Client: The target is a Bola-like protein from Guillardia theta: MEKKQITPGLIENKLTQALDATLVKAEDLSDGCGMKFSILIVSPRFDGMPLVERHRAVHAALEKETPDIHALTLKCLTPQQHQAATAS

The starting binder is a nanobody: EVQLQASGGGLVQAGGSLRLSCAASGSPYKIFYMAWYRQSPGKERELVAKSEGGILTYADSVKGRFTISNDAAKNTVDLQMNSLKPEDTAVYYCNAIVYRYGDDATEYHNVWGQGTQVTVSS

Where do they meet?

Consultant: The site includes the target's helical residues Leu51, His55, Arg56, His59 and Thr66 to Asp68, loop residues Ile69 and His70, and a strand from Ala71 to Lys75. The binder's CDR3 pairs with that strand, while its Arg45 and Glu52 form salt bridges to target Asp68 and Arg56. Numbering is sequential along each chain. Every structure and outcome here is predicted, with no binding measured. Each variant is compared with the baseline, the best design so far.

Client: Binder Phe32, in CDR1, rests against target His55, Arg56 and His59, with a backbone hydrogen bond to Arg56. If we make F32V, do we lose affinity?

Consultant: Yes, predicted affinity falls sharply, and no reliable complex emerges. Valine is probably too short to cover the surface the ring spans.

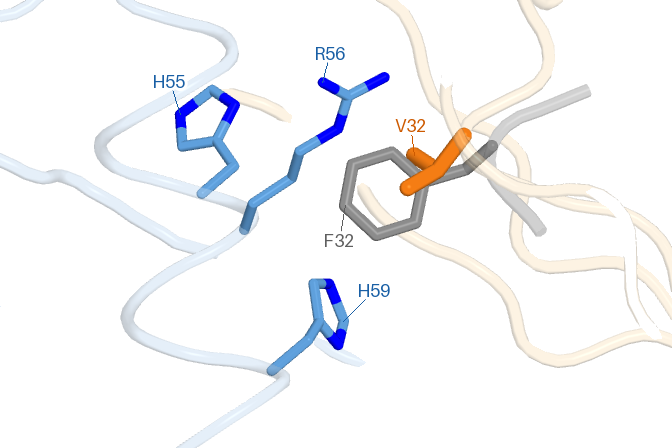
F32V beside target His55, Arg56 and His59, with the old side chain gray, the new one orange and target residues blue. Only one of the repeated predictions is pictured each time, with dashes for its possible hydrogen bonds; the description keeps to bonds found in a majority of the models.

Client: Binder Asn110, in CDR3, hydrogen-bonds to the backbone of target Thr66, Pro67 and Ile69, and pairs with and leans on His70. Does N110D reduce affinity?

Consultant: Yes, greatly, in the prediction, and the placement becomes uncertain. Asparagine's amide can donate hydrogen bonds to backbone carbonyls, whereas aspartate would likely face them with a negative charge and no donor.

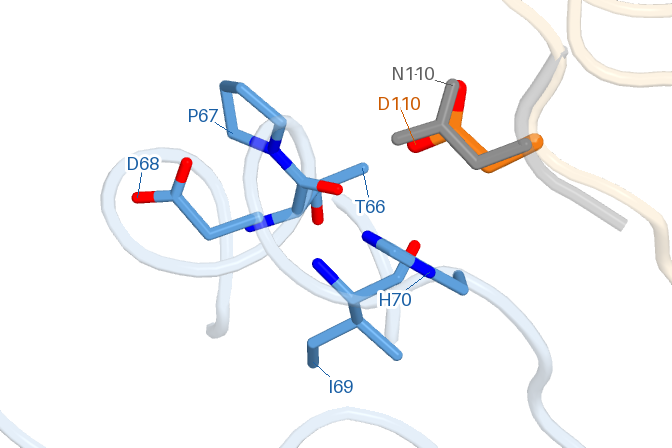
N110D laid onto the earlier pose, beside target Thr66 to His70.

Client: In CDR3, Tyr101 contacts target Leu51, while Thr106 contacts His55 and pairs with the Leu74 backbone. Judge Y101V+T106Y: does binding drop?

Consultant: No, predicted binding holds steady, and the baseline stays. Val101 makes no lasting contact, but Tyr106 reaches Leu51 while retaining the His55 and Leu74 interactions. One ring may stand in for the other.

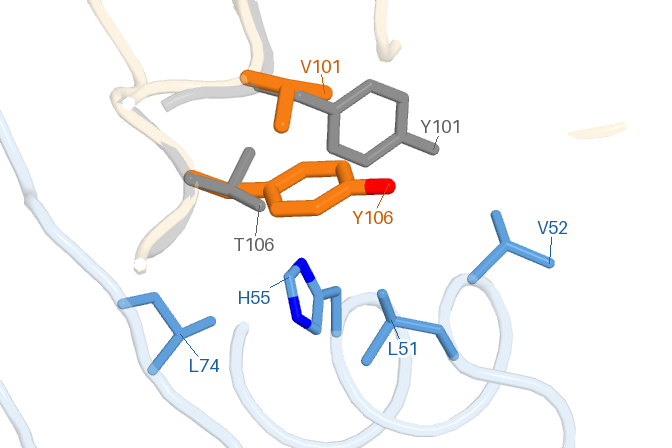
Y101V+T106Y near target Leu51, Val52, His55 and Leu74.

Client: Binder Tyr108, also in CDR3, sits against target His55, His59, Leu72 and Leu74, hydrogen-bonds to His55 and pairs with the Leu72 backbone. Is changing it and Phe32, in F32I+Y108R, favourable or unfavourable?

Consultant: Strongly unfavourable, by prediction, with no dependable pose. Both rings over the target histidines disappear, and arginine brings charge toward the leucines, though the two effects can't be separated.

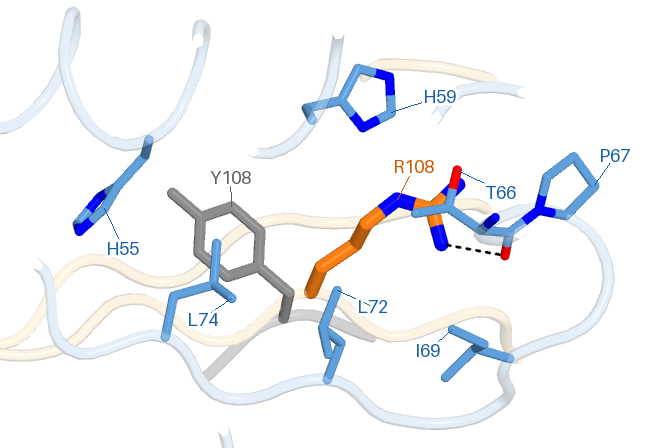
Y108R near target His55, His59, Leu72 and Leu74.

Client: Gly53, in the binder's CDR2, only grazes target Arg56. Does G53T+Y108K, again replacing that tyrosine, improve binding?

Consultant: No, predicted binding is much worse, and the docking is unresolved. Lysine seems a poor match for a partly hydrophobic patch, but threonine could also crowd the space glycine leaves.

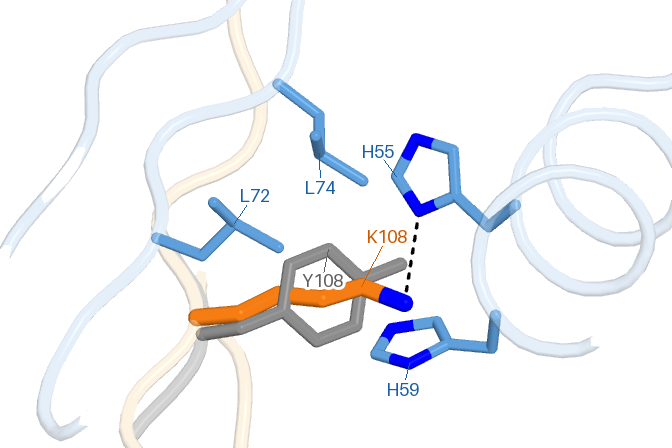
Y108K beside target His55, His59, Leu72 and Leu74.

Client: Binder Asp104 brushes target Lys75, and Thr106 lies against His55. Would D104Y+T106S be a stronger or weaker candidate?

Consultant: Far weaker, it seems, with no convincing modelled complex. Losing the charge near Lys75, adding bulk there or removing threonine's methyl could each matter.

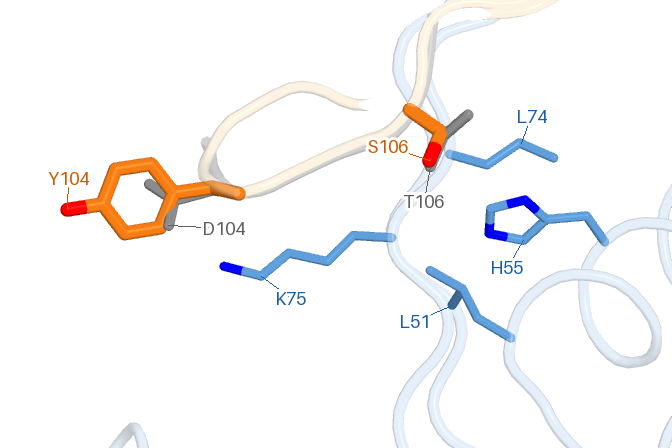
D104Y+T106S near target Leu51, His55, Leu74 and Lys75.

Client: Binder Ala105 lightly touches target Thr73 to Lys75, and Glu107 skims Leu72 and Thr73. If we change both along with Phe32, in F32E+A105M+E107L, do we lose affinity?

Consultant: Yes, expected affinity falls steeply, and the binder finds no clear position. Given F32V, losing the ring could be enough, even with an acid near Arg56. The other substitutions remain untested alone.

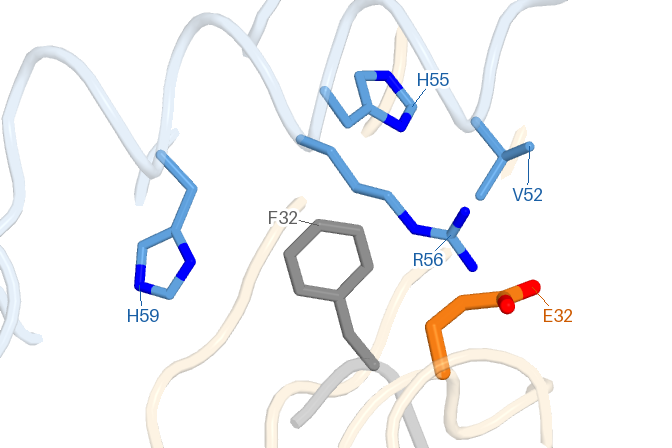
F32E beside target Val52, His55, Arg56 and His59.

Client: Does D104S alone, at that light contact with target Lys75, reduce affinity?

Consultant: No, it leaves predicted affinity about as is, and we keep the baseline. Serine still brushes Lys75, so the charge looks dispensable here and probably doesn't explain D104Y+T106S.

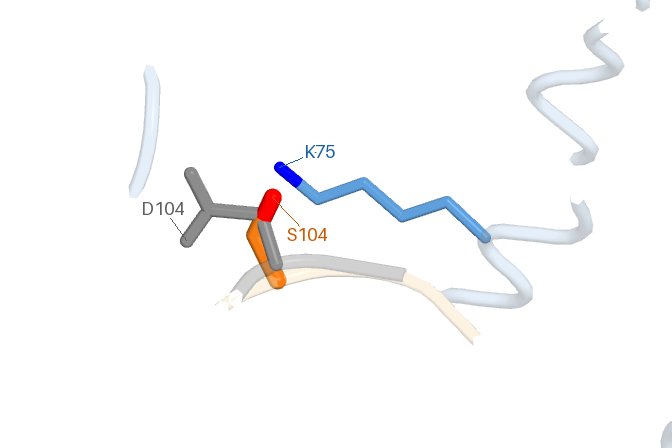
D104S beside target Lys75.

Client: Judge Y108S, which replaces the ring against the target's histidines and leucines: does binding drop?

Consultant: Yes, predicted binding drops heavily, leaving no trustworthy pose. This isolates position 108: a small hydroxyl side chain apparently can't replace the ring's packing.

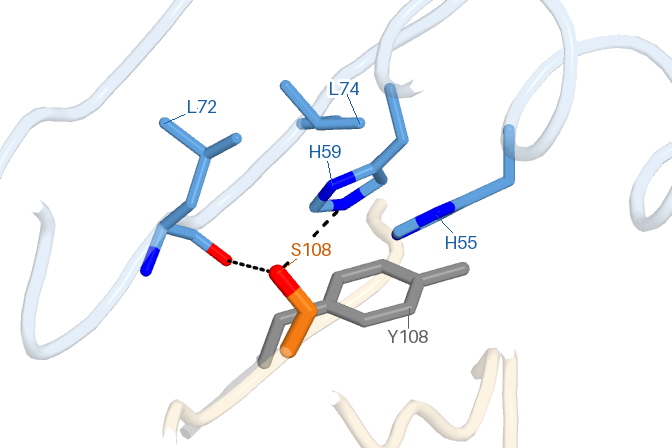
Y108S beside target His55, His59, Leu72 and Leu74.

Client: Binder Phe32, Thr106 and Tyr108 all contact target His55. Is F32D+T106Y+Y108W favourable or unfavourable?

Consultant: Very unfavourable in the model, which can't settle on a complex. Tyr106 is tolerated alongside Val101, so suspicion falls on losing Phe32 or on tryptophan's bulk, without singling out either.

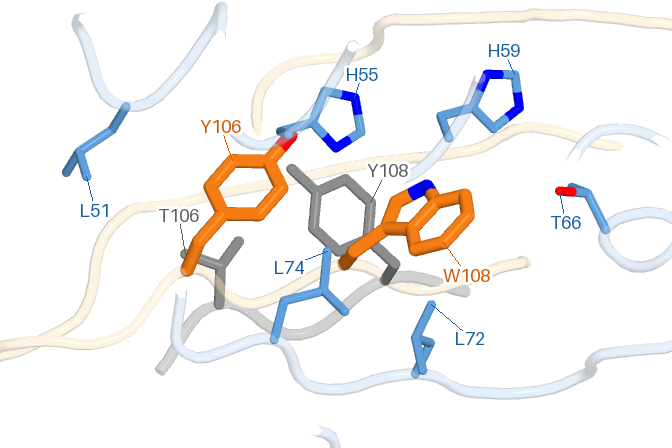
T106Y and Y108W near target Leu51, His55, His59, Leu72 and Leu74.

Client: Binder Asp104 and Ala105 skim the target strand, and Asn110 bonds to the backbone around Pro67. Does D104Q+A105E+N110F improve binding?

Consultant: No, it makes predicted binding worse, and the pose shifts. Phe110 lies against target His59, Thr66 and Leu72 and pairs with the Leu72 backbone. Gln104 loses contact and Glu105 grazes Leu51. Binder Phe32 leaves Arg56 and His59 for Val52, while Ile97 meets His55 and Tyr108 meets Leu51. The new packing apparently doesn't repay the lost interactions.

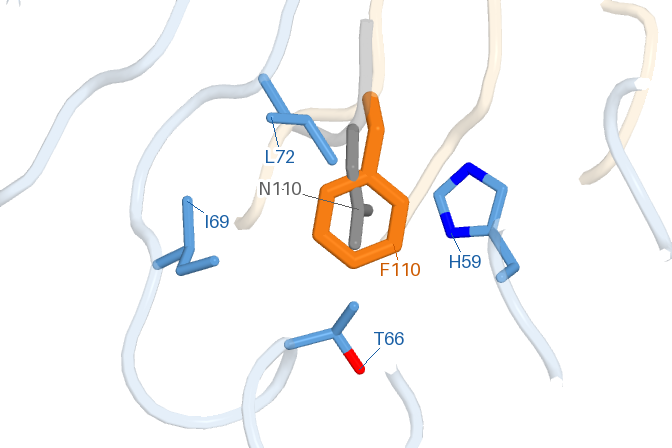
N110F near target His59, Thr66, Ile69 and Leu72, with the old binder laid onto the new pose.

Client: Binder Pro28, in CDR1, has no consistent target contact, and Tyr101 rests on Leu51. Would P28G+Y101R be stronger or weaker?

Consultant: Stronger, the prediction suggests, so it becomes the baseline. Gly28 stays out of contact, and Arg101 still rests on Leu51, plausibly through its aliphatic stem. The contacts don't explain the gain or show which substitution supplies it.

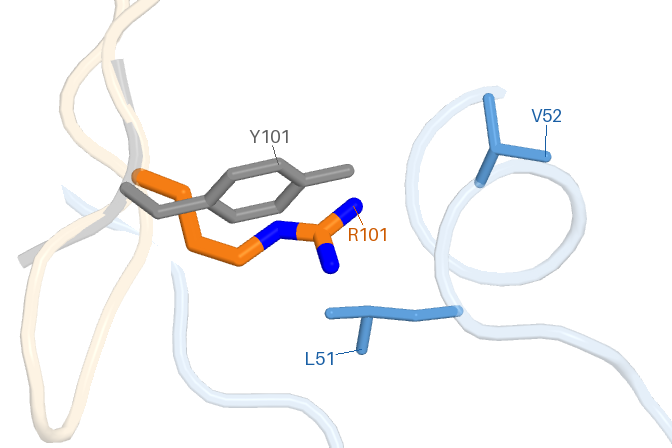
Y101R beside target Leu51 and Val52.

Client: Lys50, in the binder's CDR2, grazes target Glu63. If we make K50N+D104Q+Y108S, also changing the Lys75 contact and the ring over Leu72, do we lose affinity?

Consultant: Yes, computed affinity falls a long way, with no credible docking. Y108S alone does comparable damage, so we learn little about the other two.

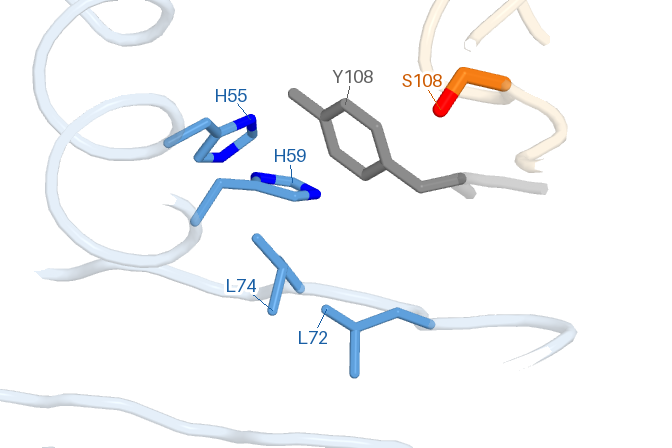
Y108S laid onto the earlier pose, beside target His55, His59, Leu72 and Leu74.

Client: Tyr108 pairs with target Leu72, and Asn110 with His70. Does Y108L+N110F reduce affinity?

Consultant: Yes, the predicted loss is large, and the binder slides. Leu108 now pairs with Leu74, and Phe110 pairs with Leu72 while contacting it, His59 and Thr66. Binder Glu107 gains Thr73 and Lys75, Phe32 trades Arg56 and His59 for Val52, and Arg45 loses its salt bridge. Both Phe110 variants shift, suggesting that this ring claims the spot normally held by residue 108 and pulls the strand out of register.

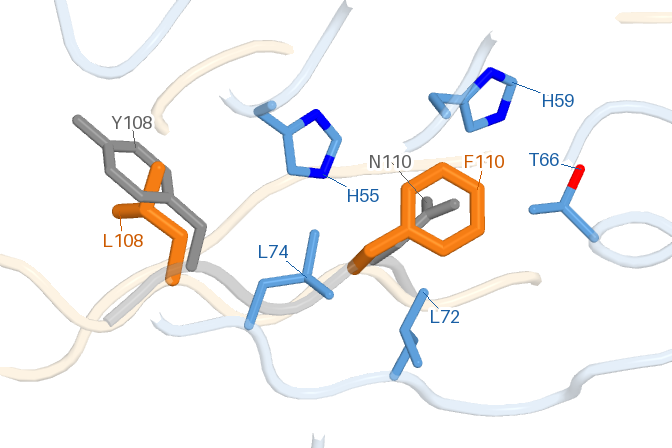
Y108L+N110F near target His55, His59, Thr66, Leu72 and Leu74, with the old binder laid onto the new pose.

Client: Tyr108 both packs against and hydrogen-bonds to target His55. Judge Y108F: does binding drop?

Consultant: No, predicted binding climbs, and Phe108 joins the baseline. The His55 hydrogen bond goes, but the packing on His55, His59, Leu72 and Leu74 and the backbone pairing remain. The ring seems to be what matters, and the hydroxyl may cost more to bury than its bond returns.

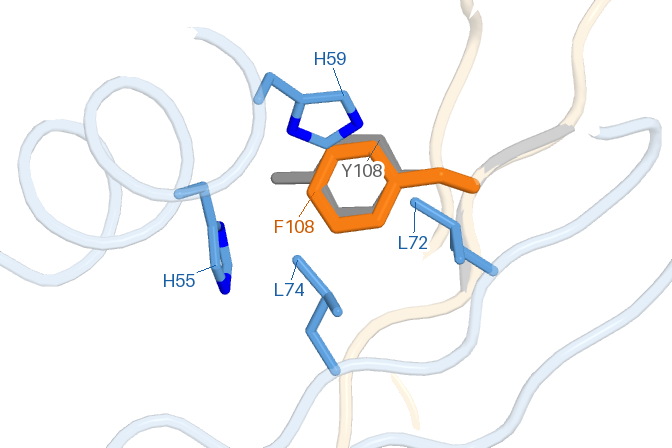
Y108F beside target His55, His59, Leu72 and Leu74.

Client: Binder Asp103, in CDR3, makes no regular target contact. Is D103P favourable or unfavourable?

Consultant: Neither; it looks neutral in the prediction and isn't carried forward. Proline also stays clear of the target, and the loop seemingly accommodates its rigidity.

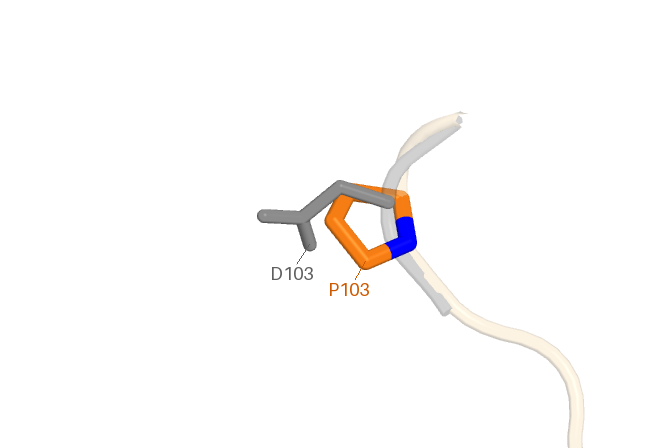
D103P, with no target residue close enough to draw.

Client: In CDR1, Tyr29 has no stable target contact and Tyr33 grazes Thr66, while Ala105 in CDR3 skims Thr73 to Lys75. Does Y29W+Y33R+A105G improve binding?

Consultant: Yes, by prediction, and all three enter the baseline. Trp29 remains out of contact, Arg33 brushes target His59 and Thr66, and Gly105 skims Thr73 and Leu74. Glycine might help the loop settle against the strand, but such light contacts don't establish a cause.

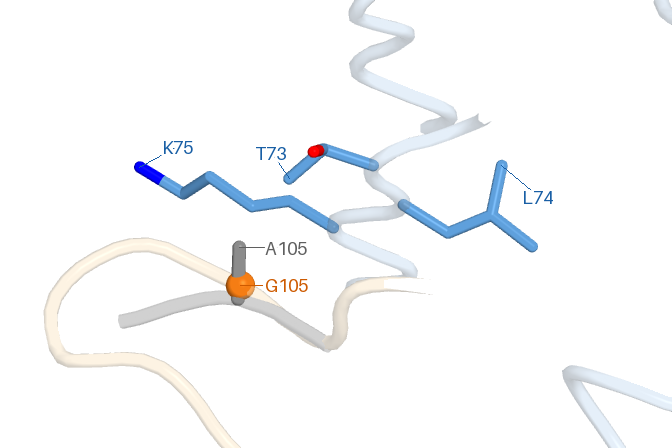
A105G beside target Thr73, Leu74 and Lys75.

Client: Which design comes out best overall?

Consultant: The one carrying P28G+Y29W+Y33R+Y101R+A105G+Y108F: EVQLQASGGGLVQAGGSLRLSCAASGSGWKIFRMAWYRQSPGKERELVAKSEGGILTYADSVKGRFTISNDAAKNTVDLQMNSLKPEDTAVYYCNAIVYRRGDDGTEFHNVWGQGTQVTVSS

It is predicted to bind far better than the start, with a confidently modelled interface. Binder Asp104 now forms a salt bridge with target Lys75, Tyr37 contacts Pro67, and His109 contacts Ala71.

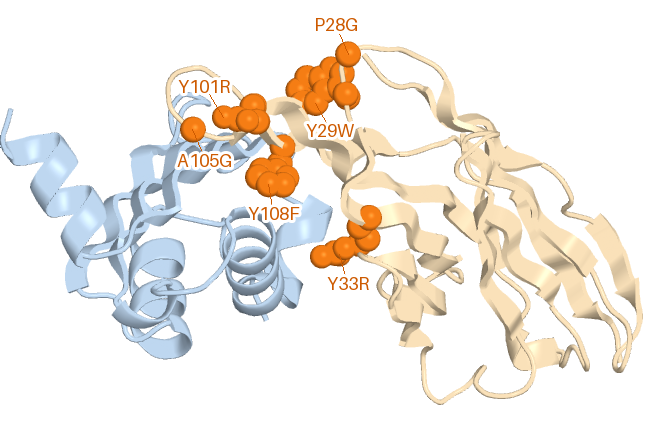
The final complex, target pale blue and binder pale orange, with side chains that differ from the start as orange spheres.

Client: So what does this target want from a binder?

Consultant: The predictions favour two phenyl rings. Binder Phe32 covers target His55, Arg56 and His59, and Phe108 covers both histidines plus Leu72 and Leu74, doing better than tyrosine. They also favour asparagine at 110, whose amide can donate to the backbone around Pro67, and a CDR3 kept in register, with 106, 108 and 110 paired to Leu74, Leu72 and His70.

Around that core, the binder retains the Arg45 and Glu52 salt bridges and Trp112 against Pro67, though none is tested by substitution. Positions 101, 103 and 104 allow some variation. The predictions argue against small or charged residues at 32 or 108, and against aspartate at 110 or, less certainly, a ring there.